Mutating an antibody Fv against a Xenorhabdus DUF2622 domain-containing protein

Target sequence: MASYLIRVELYGTGSDGYEKLHKRMTANQFSQSIRFPNGKWHRLPSGTYIGSSSMESIELAEKIRSMATPFSNKDPSIFVCTYSNWSASLYPEKQHTESGSGE

Starting Fv: VH: QVQLVQSGAEVKKPGASVKVSCKASGYTDENTFTVWVRQAPGQGLEWMGDLFVKEGSAFYSENFKGRVTMTRDTSTSTVYMELSSLRSEDTAVYYCARIIVSPRSIGHWGQGTLVTVSS VL: DIQMTQSPSSLSASVGDRVTITCQASQDIEDFLSWYQQKPGKAPKLLIYYADILADGVPSRFSGSGSGQDYTLTISSLQPEDFATYYCLQLGEGDITFGQGTKLEIK

Modelled complex:
């Protein structure tokens, strides 16, 4: 079991394709948000996810490719790595300013 | 598979302190949060605080701030919760568990530690 | 802090009944709500996460629904082993907050 960072780039799609990807990733137990040490949730950059898996990175990358392919006009870009140390500058998951996209 | 094993039941007098341990087995991923939740007899679940194991950073409920301290020992994969200035209303079962980031939930509950505060 | 108001506080029902328990958040928690079952002397057991996703090994008679501030746990046909206390929990914002609990008793 390892902690994975997953970055997906879709091609030829708008926010609709990423929304569908997000739903598919959430249903497979991957999160768009990370919990900071102070207990607050922050949104990862677009197309970026974290999750735990017992799969090797090669197997996980293929699974993510299969999940993302329907939402991309050409083969999506997939990057998967384990993480242990991290630092971030991220927006809180909920912000005071409204967002029209709902991201 | 992660398992959390807590220290045994304790009987304390008012004004004393109690320190409950929570040892993780199965793997040693320190990028995790240990949460402490208590339950008085016949009562609901009450969040006390949580600790980010890697940094030892704790975040406490306002109801317990000033009386609770959470620490860890990474060499033994153990987290501690210490509650001071005990009163009879602190009699409860104290649970440790893990915050699961995805799915966002609480899992891997310890077996619970009964702390009885009586004169 | 987000407050979670759970209703009812207790409920009497018979085997075979359909049971509904509600949980209201003081603000939008974006479906980051989970439901737990607790039997006496045991730690809570996860039933539902992300408002409506059934946890592994949980019987299909359990279901969750709702969004925003209002969430519902439903047991479609009550079984003898379902008599327990049920809690909702939010992990969407700020401190972790439980509902007060609903004790489900045999009628």
């Amino acid at each position: 079991m390892a902690s994975y960072l997953i970055r997906v780039e879709l091609y030829g799609t708008g926010s609709d394709g990423y929304e569908k990807l997000h739903k598919r990733m959430t249903a497979n137990q991957f999160s768009q948000s990370i919990r900071f040490p102070n207990g607050k949730w922050h949104r990862l950059p677009s197309g970026t996810y974290i999750g735990s898996s017992s799969m090797e990175s090669i197997e996980l990358a293929e699974k993510i490719r299969s999940m993302a392919t329907p939402f991309s006009n050409k083969d999506p870009s997939i990057f998967v790595c384990t993480y242990s140390n991290w630092s971030a500058s991220l927006y809180p998951e909920k912000q005071h300013t409204e967002s029209g996209s709902g991201e | 598979q992660v398992q959390l094993v807590q220290s045994g039941a304790e009987v304390k007098k008012p004004g004393a302190s109690v320190k409950v341990s929570c040892k993780a087995s199965g793997y040693t991923d320190e990028n995790t949060f240990t949460v402490w939740v208590r339950q008085a007899p016949g009562q609901g679940l009450e969040w006390m605080g949580d600790l980010f194991v890697k940094e030892g950073s704790a975040f406490y409920s306002e109801n317990f701030k000033g009386r609770v301290t959470m620490t860890r020992d990474t060499s033994t994969s153990t987290v501690y919760m210490e509650l001071s200035s005990l009163r009879s209303e602190d009699t409860a079962v104290y649970y440790c568990a893990r915050i699961i980031v995805s799915p966002r939930s609480i899992g891997h509950w310890g077996q619970g530690t009964l702390v009885t505060v009586s004169s | 802090d987000i407050q979670m108001t759970q209703s009812p506080s207790s409920l009497s029902a018979s085997v075979g009944d359909r049971v509904t328990i509600t949980c209201q958040a003081s603000q939008d928690i974006e479906d980051f709500l989970s439901w737990y079952q607790q039997k006496p002397g045991k730690a809570p057991k996860l039933l539902i996460y992300y408002a409506d996703i059934l946890a592994d090994g949980v019987p299909s008679r359990f279901s969750g629904s709702g969004s925003g501030q209002d969430y519902t746990l439903t047991i479609s046909s009550l079984q003898p082993e379902d008599f327990a206390t049920y809690y909702c929990l939010q992990l969407g914002e700020g401190d972790i907050t439980f509902g007060q609990g609903t004790k489900l008793e045999i009628k």

The site centred on target Arg35 to Trp41, flanked by Thr26 to Ser31, the N-terminus, Tyr83 to Trp86, and Glu93 and Lys94. Numbering is sequential along each chain. All structures, and all gains, losses and neutral effects, were computed rather than measured.

In the first trial, heavy-chain S57E+P103M with light-chain G92K boosted predicted affinity and became the baseline. In CDR-L3, Lys92 hydrogen-bonded to the target's Lys94 backbone, beyond glycine's reach. Glu57 in CDR-H2 settled against target Pro37, which serine had only grazed, while Met103 in CDR-H3 kept proline's contact with target Gln29. Longer reach plausibly helped, though no mutation was isolated.

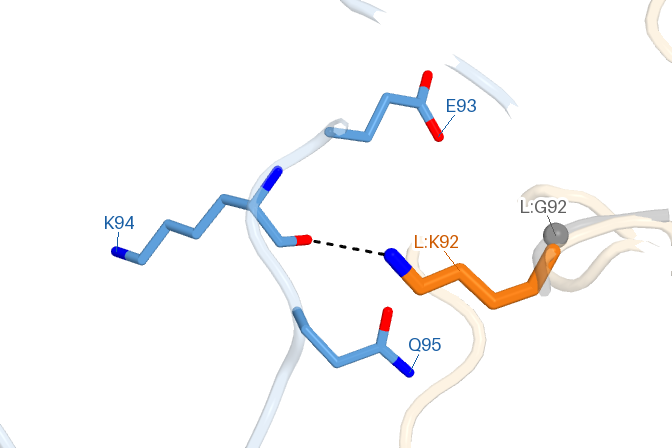
Light-chain G92K near target Glu93, Lys94 and Gln95, with the old side chain gray, the new one orange and target residues blue. In every panel, a dashed line is a polar contact in that particular model; the text counts only contacts that most of the models share.

With heavy-chain D29G+N31F+F33L, all in CDR-H1, predicted affinity fell sharply. Gly29 lost the hydrogen bond to target Ser3, and Phe31 touched target Trp86 but could not reproduce asparagine's bonds to it and the Ser84 backbone. Leu33 reached only target Arg35, where phenylalanine had also covered Phe36 and Pro37.

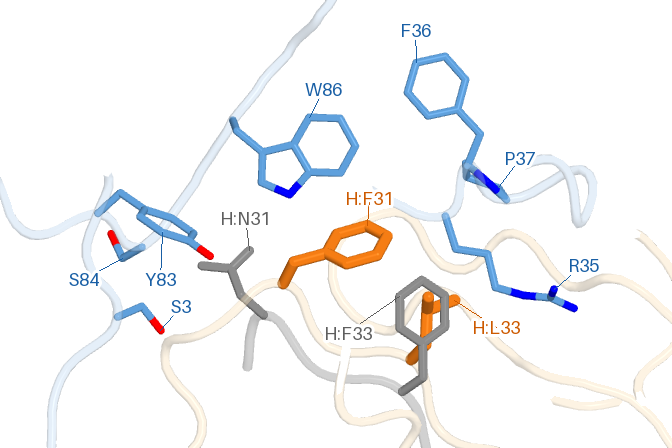
Heavy-chain N31F+F33L beside target Arg35, Pro37, Ser84 and Trp86.

Per the model, heavy-chain D50Y with light-chain E30D+Y49F probably lowered affinity a great deal. In CDR-H2, Tyr50 replaced a salt bridge to target Arg35 with a hydrogen bond and packing. Light-chain framework Phe49, lacking the hydroxyl, lost its hydrogen bond and most of its contact with target Gln29. Asp30 in CDR-L1 picked up target Gln95. Either lost polar interaction could have mattered.

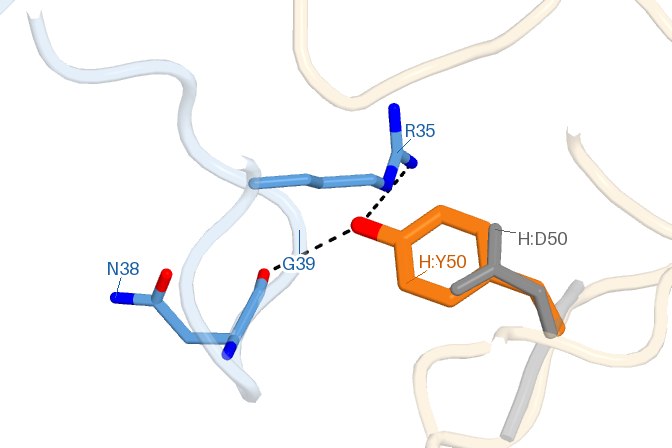
Heavy-chain D50Y with target Arg35, Asn38 and Gly39.

The outcome of heavy-chain E30P+F52H with light-chain I53N was a predicted gain in binding, and all three were carried forward. Pro30 in CDR-H1 lay against target Tyr83 and Ser84, where glutamate had made no lasting contact. His52 in CDR-H2 kept target Pro37 but released Trp86, and Asn53 in CDR-L2 closed on target Ala27. Heavy-chain Asn31 now bonded to the target's Arg35 backbone, so proline may have helped position the loop.

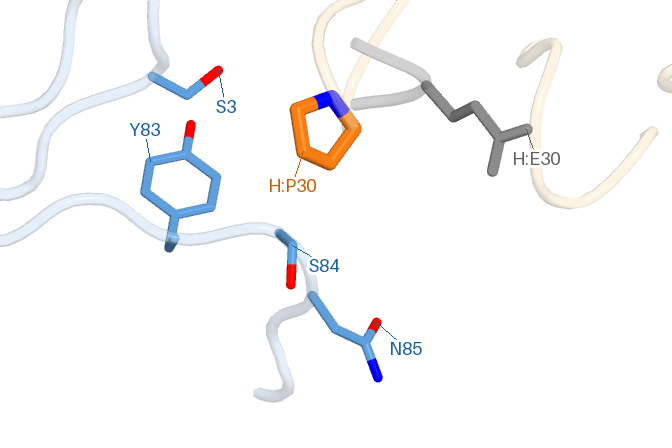
Heavy-chain E30P near target Tyr83, Ser84 and Asn85.

Heavy-chain I99L+S102A, in CDR-H3, spared predicted affinity. Leu99 added target Trp41 to its Arg35 contact, while Ala102 gave up serine's hydrogen bond to the target's Gln29 backbone. The effects were either small or offsetting.

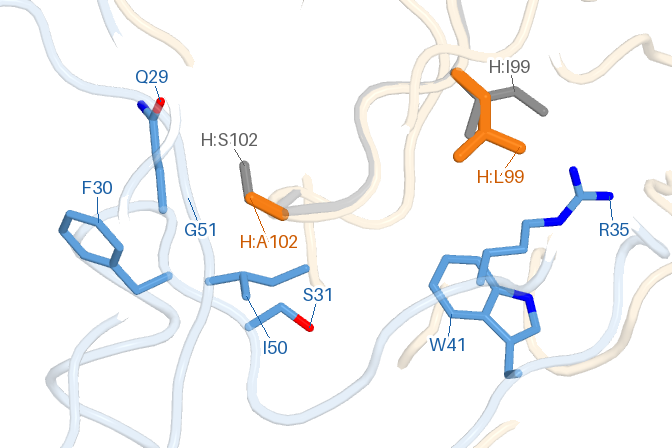
Heavy-chain I99L+S102A among target Gln29, Arg35 and Trp41.

After light-chain F32Y+L91N+E93S, computed affinity was maintained. Tyr32 in CDR-L1 gained a hydrogen bond to target Arg43, and Asn91 in CDR-L3 added one to Trp41 while still packing against it. Ser93, like the glutamate, only brushed that tryptophan. Heavy-chain Ser102 lost its bond to target Gln29, and the new bonds brought no net benefit.

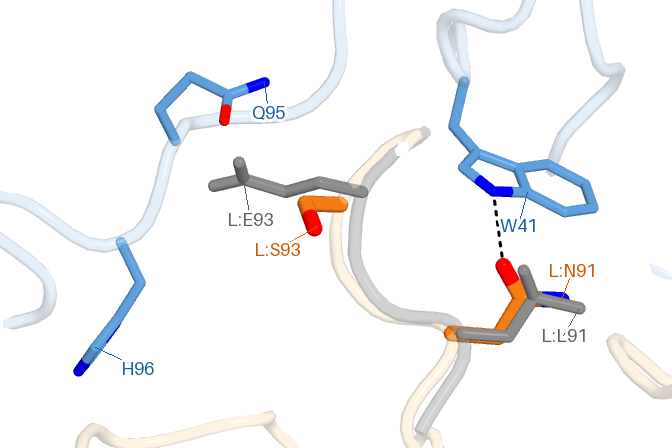
Light-chain L91N+E93S near target Trp41, Gln95 and His96.

The model indicated that heavy-chain Y27E+D50A with light-chain L91N greatly reduced affinity. Tyr27 in CDR-H1 had covered target Met1 and Ala2 and bonded to Ser3, whereas glutamate hardly reached Met1. Ala50 abandoned target Arg35 altogether. Light-chain Asn91 still met target Trp41, so the heavy-chain losses were the likelier cause.

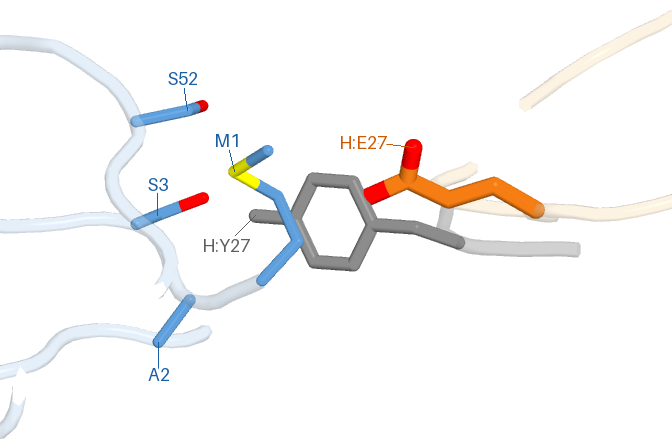
Heavy-chain Y27E by target Met1, Ala2 and Ser3.

Heavy-chain F33P with light-chain G94T brought a predicted loss of binding. Pro33 scarcely touched target Arg35, giving up the phenyl ring's broad contact from Arg35 to Pro37. Thr94 in CDR-L3 gained a backbone hydrogen bond to target Arg35 and contact with Gly39, apparently too little to compensate.

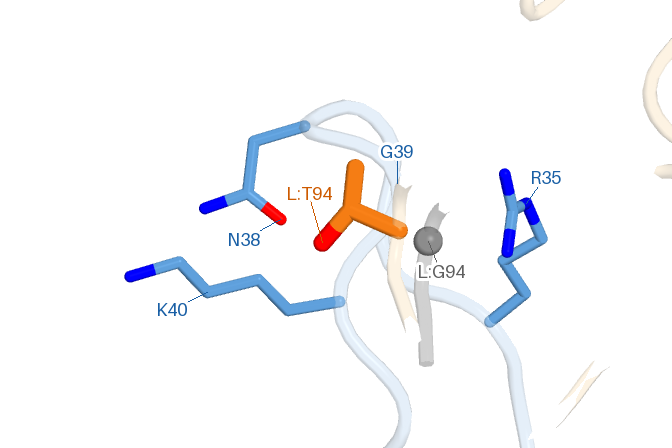
Light-chain G94T alongside target Arg35 to Lys40.

Heavy-chain S102Q with light-chain L91W+E93Q left modelled affinity about level. Gln102 traded a hydrogen bond for packing at target Gln29. Trp91 spanned target Arg35 and Trp41, and Gln93 bonded to the target backbone at Trp41 and Glu93. Heavy-chain Tyr27 lost much of its hold on the target's N-terminus, perhaps cancelling these additions.

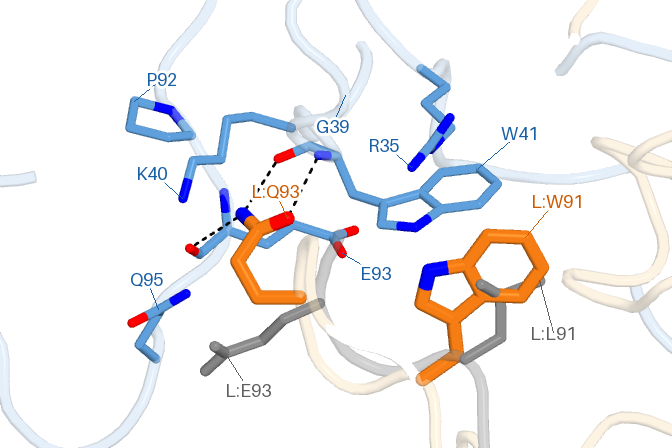
Light-chain L91W+E93Q among target Arg35, Lys40, Trp41 and Glu93.

Following heavy-chain F33Y+R104I with light-chain D56S, predicted affinity decreased. Tyr33 added hydrogen bonds to the target's Arg35 and Phe36 backbone but no longer packed against Phe36. Ile104 in CDR-H3 kept target Trp41 but lost arginine's salt bridge to target Glu93, and Ser56 in CDR-L2 lost its bond to target Gln29. Removing those charged side chains may have outweighed the new hydroxyl.

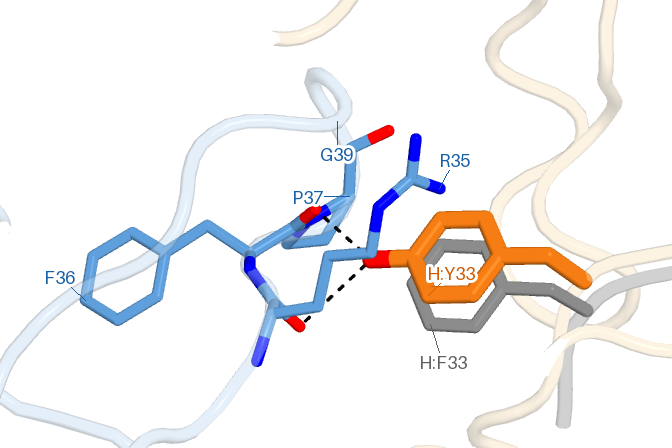
Heavy-chain F33Y against target Arg35, Phe36 and Pro37.

Per the model, heavy-chain D50Y+R104K with light-chain Y50F probably did not alter affinity. Heavy-chain Tyr50 again hydrogen-bonded to target Arg35, so that salt bridge was replaceable here, casting suspicion on light-chain Y49F in the third trial. Lys104 kept target Trp41 and a positive charge, though not the bridge to target Glu93. In CDR-L2, Phe50 met target Thr26 as tyrosine had.

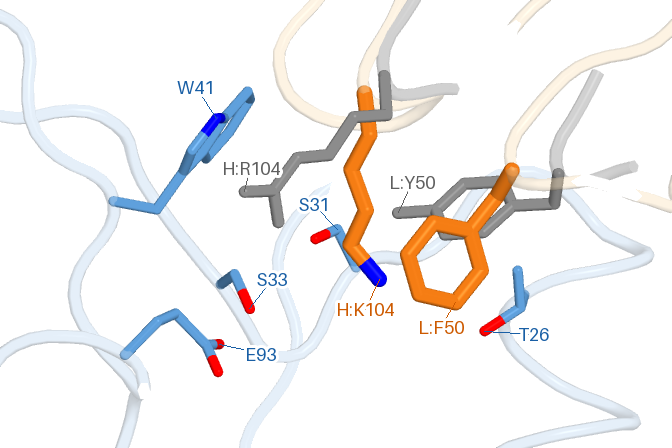
Heavy-chain R104K and light-chain Y50F with target Thr26, Trp41 and Glu93.

Heavy-chain E55N+V101L with light-chain G94R produced no real change in predicted binding. Asn55 in CDR-H2 preserved the contact with target Pro37, and Leu101 in CDR-H3 added target Arg35 to Trp41. Arg94 bonded to target Arg35 through its backbone, as threonine had, which requires no particular side chain.

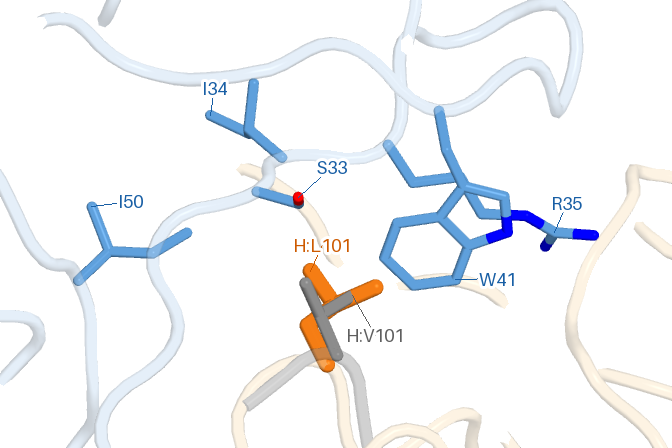
Heavy-chain V101L near target Arg35, Trp41 and Ile50.

Light-chain Y50A+E93S raised predicted affinity and became the baseline. Ala50 gave up most of the contact with target Thr26, and Ser93 still only skimmed target Trp41. However, light-chain Leu91 and Lys92 regained hydrogen bonds to target Trp41 and the Lys94 backbone. Smaller side chains may have let the light chain seat better, although E93S had brought no gain with its earlier partners.

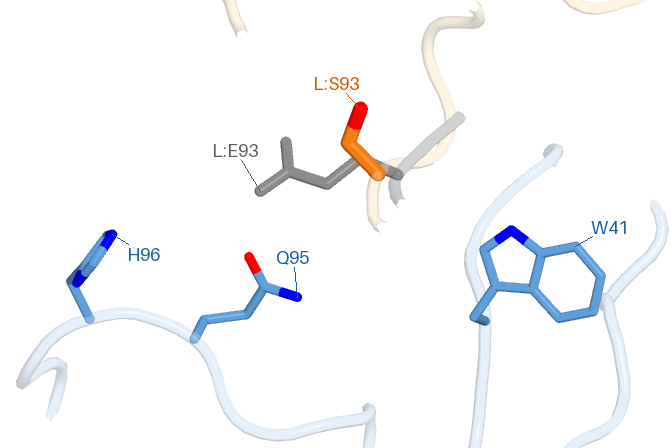
Light-chain E93S beside target Trp41, Gln95 and His96.

With heavy-chain Y27L+F59T, computed affinity held steady. Leu27 lost nearly all of tyrosine's contact with the target's N-terminus, while Thr59 in CDR-H2 exchanged packing on target Asn38 and Gly39 for a bond to the Asn38 backbone. Tyr27 thus looked dispensable, pointing to D50A in the seventh trial.

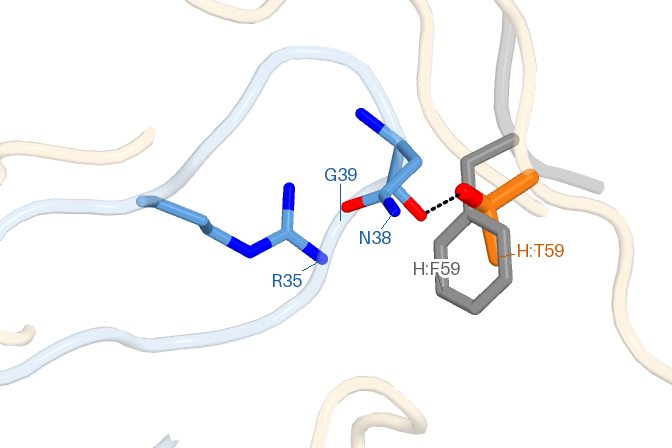
Heavy-chain F59T near target Arg35, Asn38 and Gly39.

Heavy-chain K54E+I99L with light-chain G94E probably had little effect on modelled affinity. Glu54 in CDR-H2 lost the hydrogen bond to target Asn85, and Leu99 again added target Trp41. Glu94 swapped the backbone bond to target Arg35 for contact with Gly39 and Lys40. Neither lost bond appeared essential.

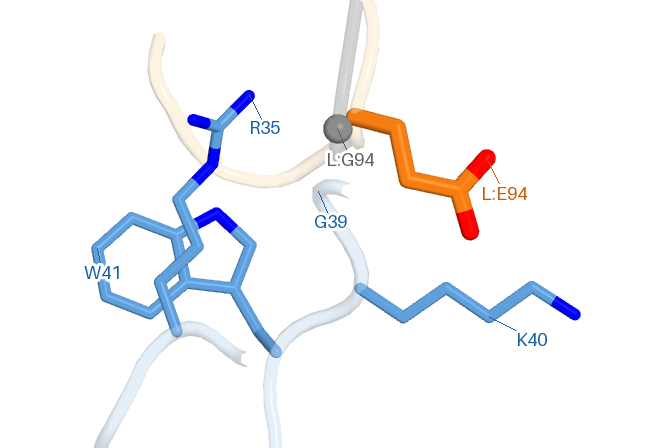
Light-chain G94E beside target Arg35, Gly39 and Lys40.

The result of heavy-chain R104D with light-chain E30G+G94H was weaker predicted binding. Asp104 kept target Trp41 and bonded to Ser31, but put a negative charge where arginine had paired with target Glu93. His94 exchanged its bond to target Arg35 for contact with Gly39, and light-chain position 30 remained out of contact. Charge reversal was a plausible cause, given that Lys104 had been tolerated and Ile104 accompanied a loss.

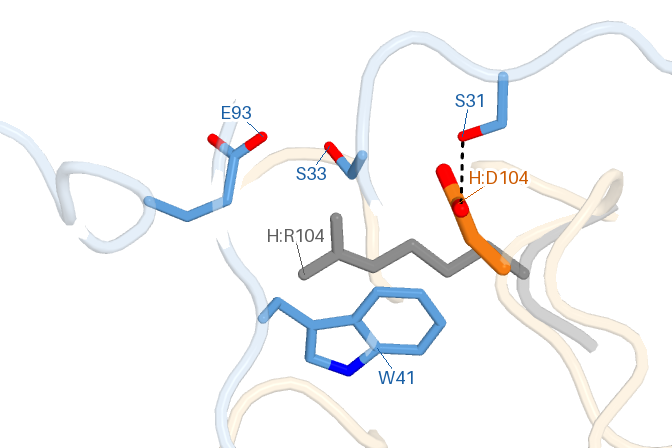
Heavy-chain R104D with target Ser31, Trp41 and Glu93.

Heavy-chain H52F with light-chain F32N+L91V compromised predicted affinity. Phe52 still met target Pro37, Val91 kept the backbone bond to target Trp41, and Asn32 lost only a marginal contact with target Glu93. Heavy-chain Pro30 and Asn31 shifted, but had lost the same contacts in neutral trials, so the contacts did not explain this result.

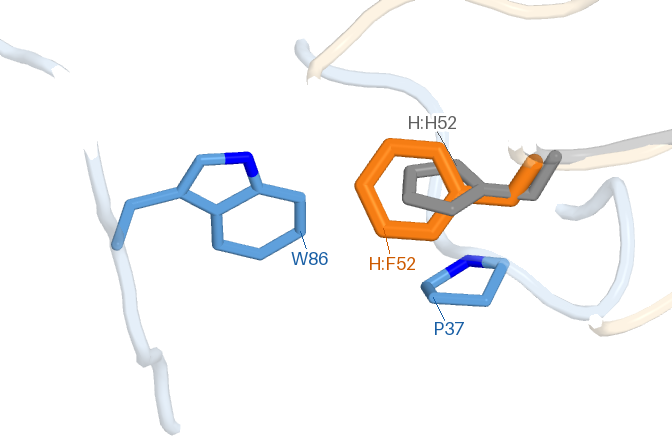
Heavy-chain H52F near target Pro37 and Trp86.

After heavy-chain N31I with light-chain Y49V, predicted affinity dropped steeply. Ile31 lost asparagine's bond to the target's Arg35 backbone and moved from Trp86 to Tyr83. Val49 made no stable contact, whereas tyrosine had bonded to the target's Thr26 and Ala27 backbone and leaned on Gln29. Neither aliphatic side chain could hydrogen-bond, and either might have been responsible.

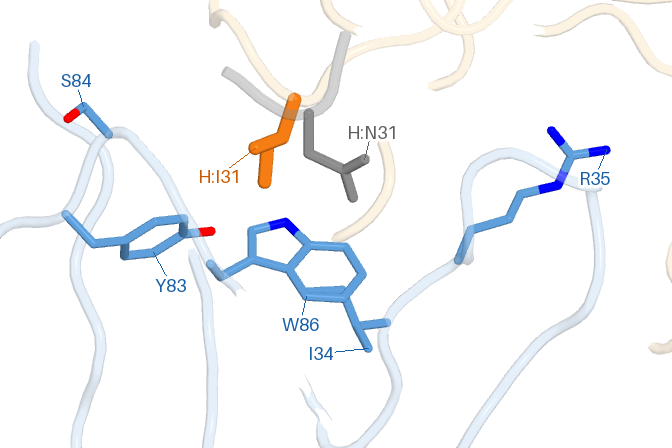
Heavy-chain N31I among target Arg35, Tyr83 and Trp86.

The best design came from the thirteenth trial and carried heavy-chain E30P+F52H+S57E+P103M and light-chain Y50A+I53N+G92K+E93S. It was predicted to bind far better than the starting Fv, with a confidently modelled interface.

Final Fv: VH: QVQLVQSGAEVKKPGASVKVSCKASGYTDPNTFTVWVRQAPGQGLEWMGDLHVKEGEAFYSENFKGRVTMTRDTSTSTVYMELSSLRSEDTAVYYCARIIVSMRSIGHWGQGTLVTVSS VL: DIQMTQSPSSLSASVGDRVTITCQASQDIEDFLSWYQQKPGKAPKLLIYAADNLADGVPSRFSGSGSGQDYTLTISSLQPEDFATYYCLQLKSGDITFGQGTKLEIK

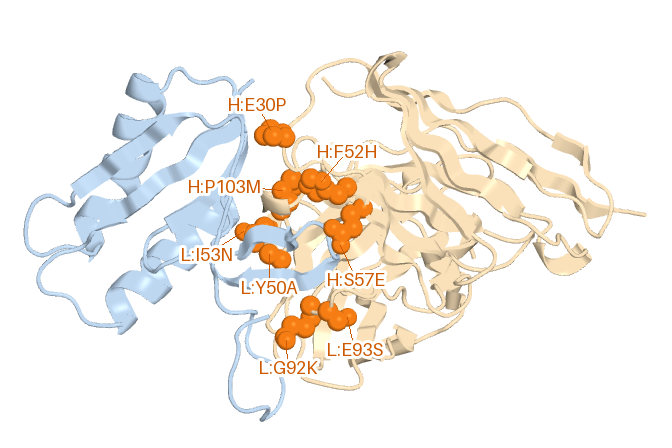
The final complex, with the target pale blue, the binder pale orange and side chains that differ from the start as orange spheres.

Although mutations were always tested in groups, the predictions favored a recognizable pattern. In the heavy chain, they favored Phe33 across target Arg35 to Pro37, hydrogen-bonding Asn31 beside it, a polar partner for target Arg35 at position 50, and a long, positive side chain at 104 against target Trp41, near Glu93. Pro30, His52, Glu57 and Met103 accompanied gains. In the light chain, they favored Tyr49, with its ring and hydroxyl against target Thr26 to Gln29, while Asn53, Lys92 reaching the target's Lys94 backbone, and small residues at 50 and 93 accompanied gains.

The predictions argued against hydrophobic replacements for heavy-chain Asn31, replacing heavy-chain Phe33, truncating heavy-chain Asp50, losing the positive charge at heavy-chain 104, or removing the hydroxyl of light-chain Tyr49. Extra contacts elsewhere around target Trp41 often brought no predicted benefit.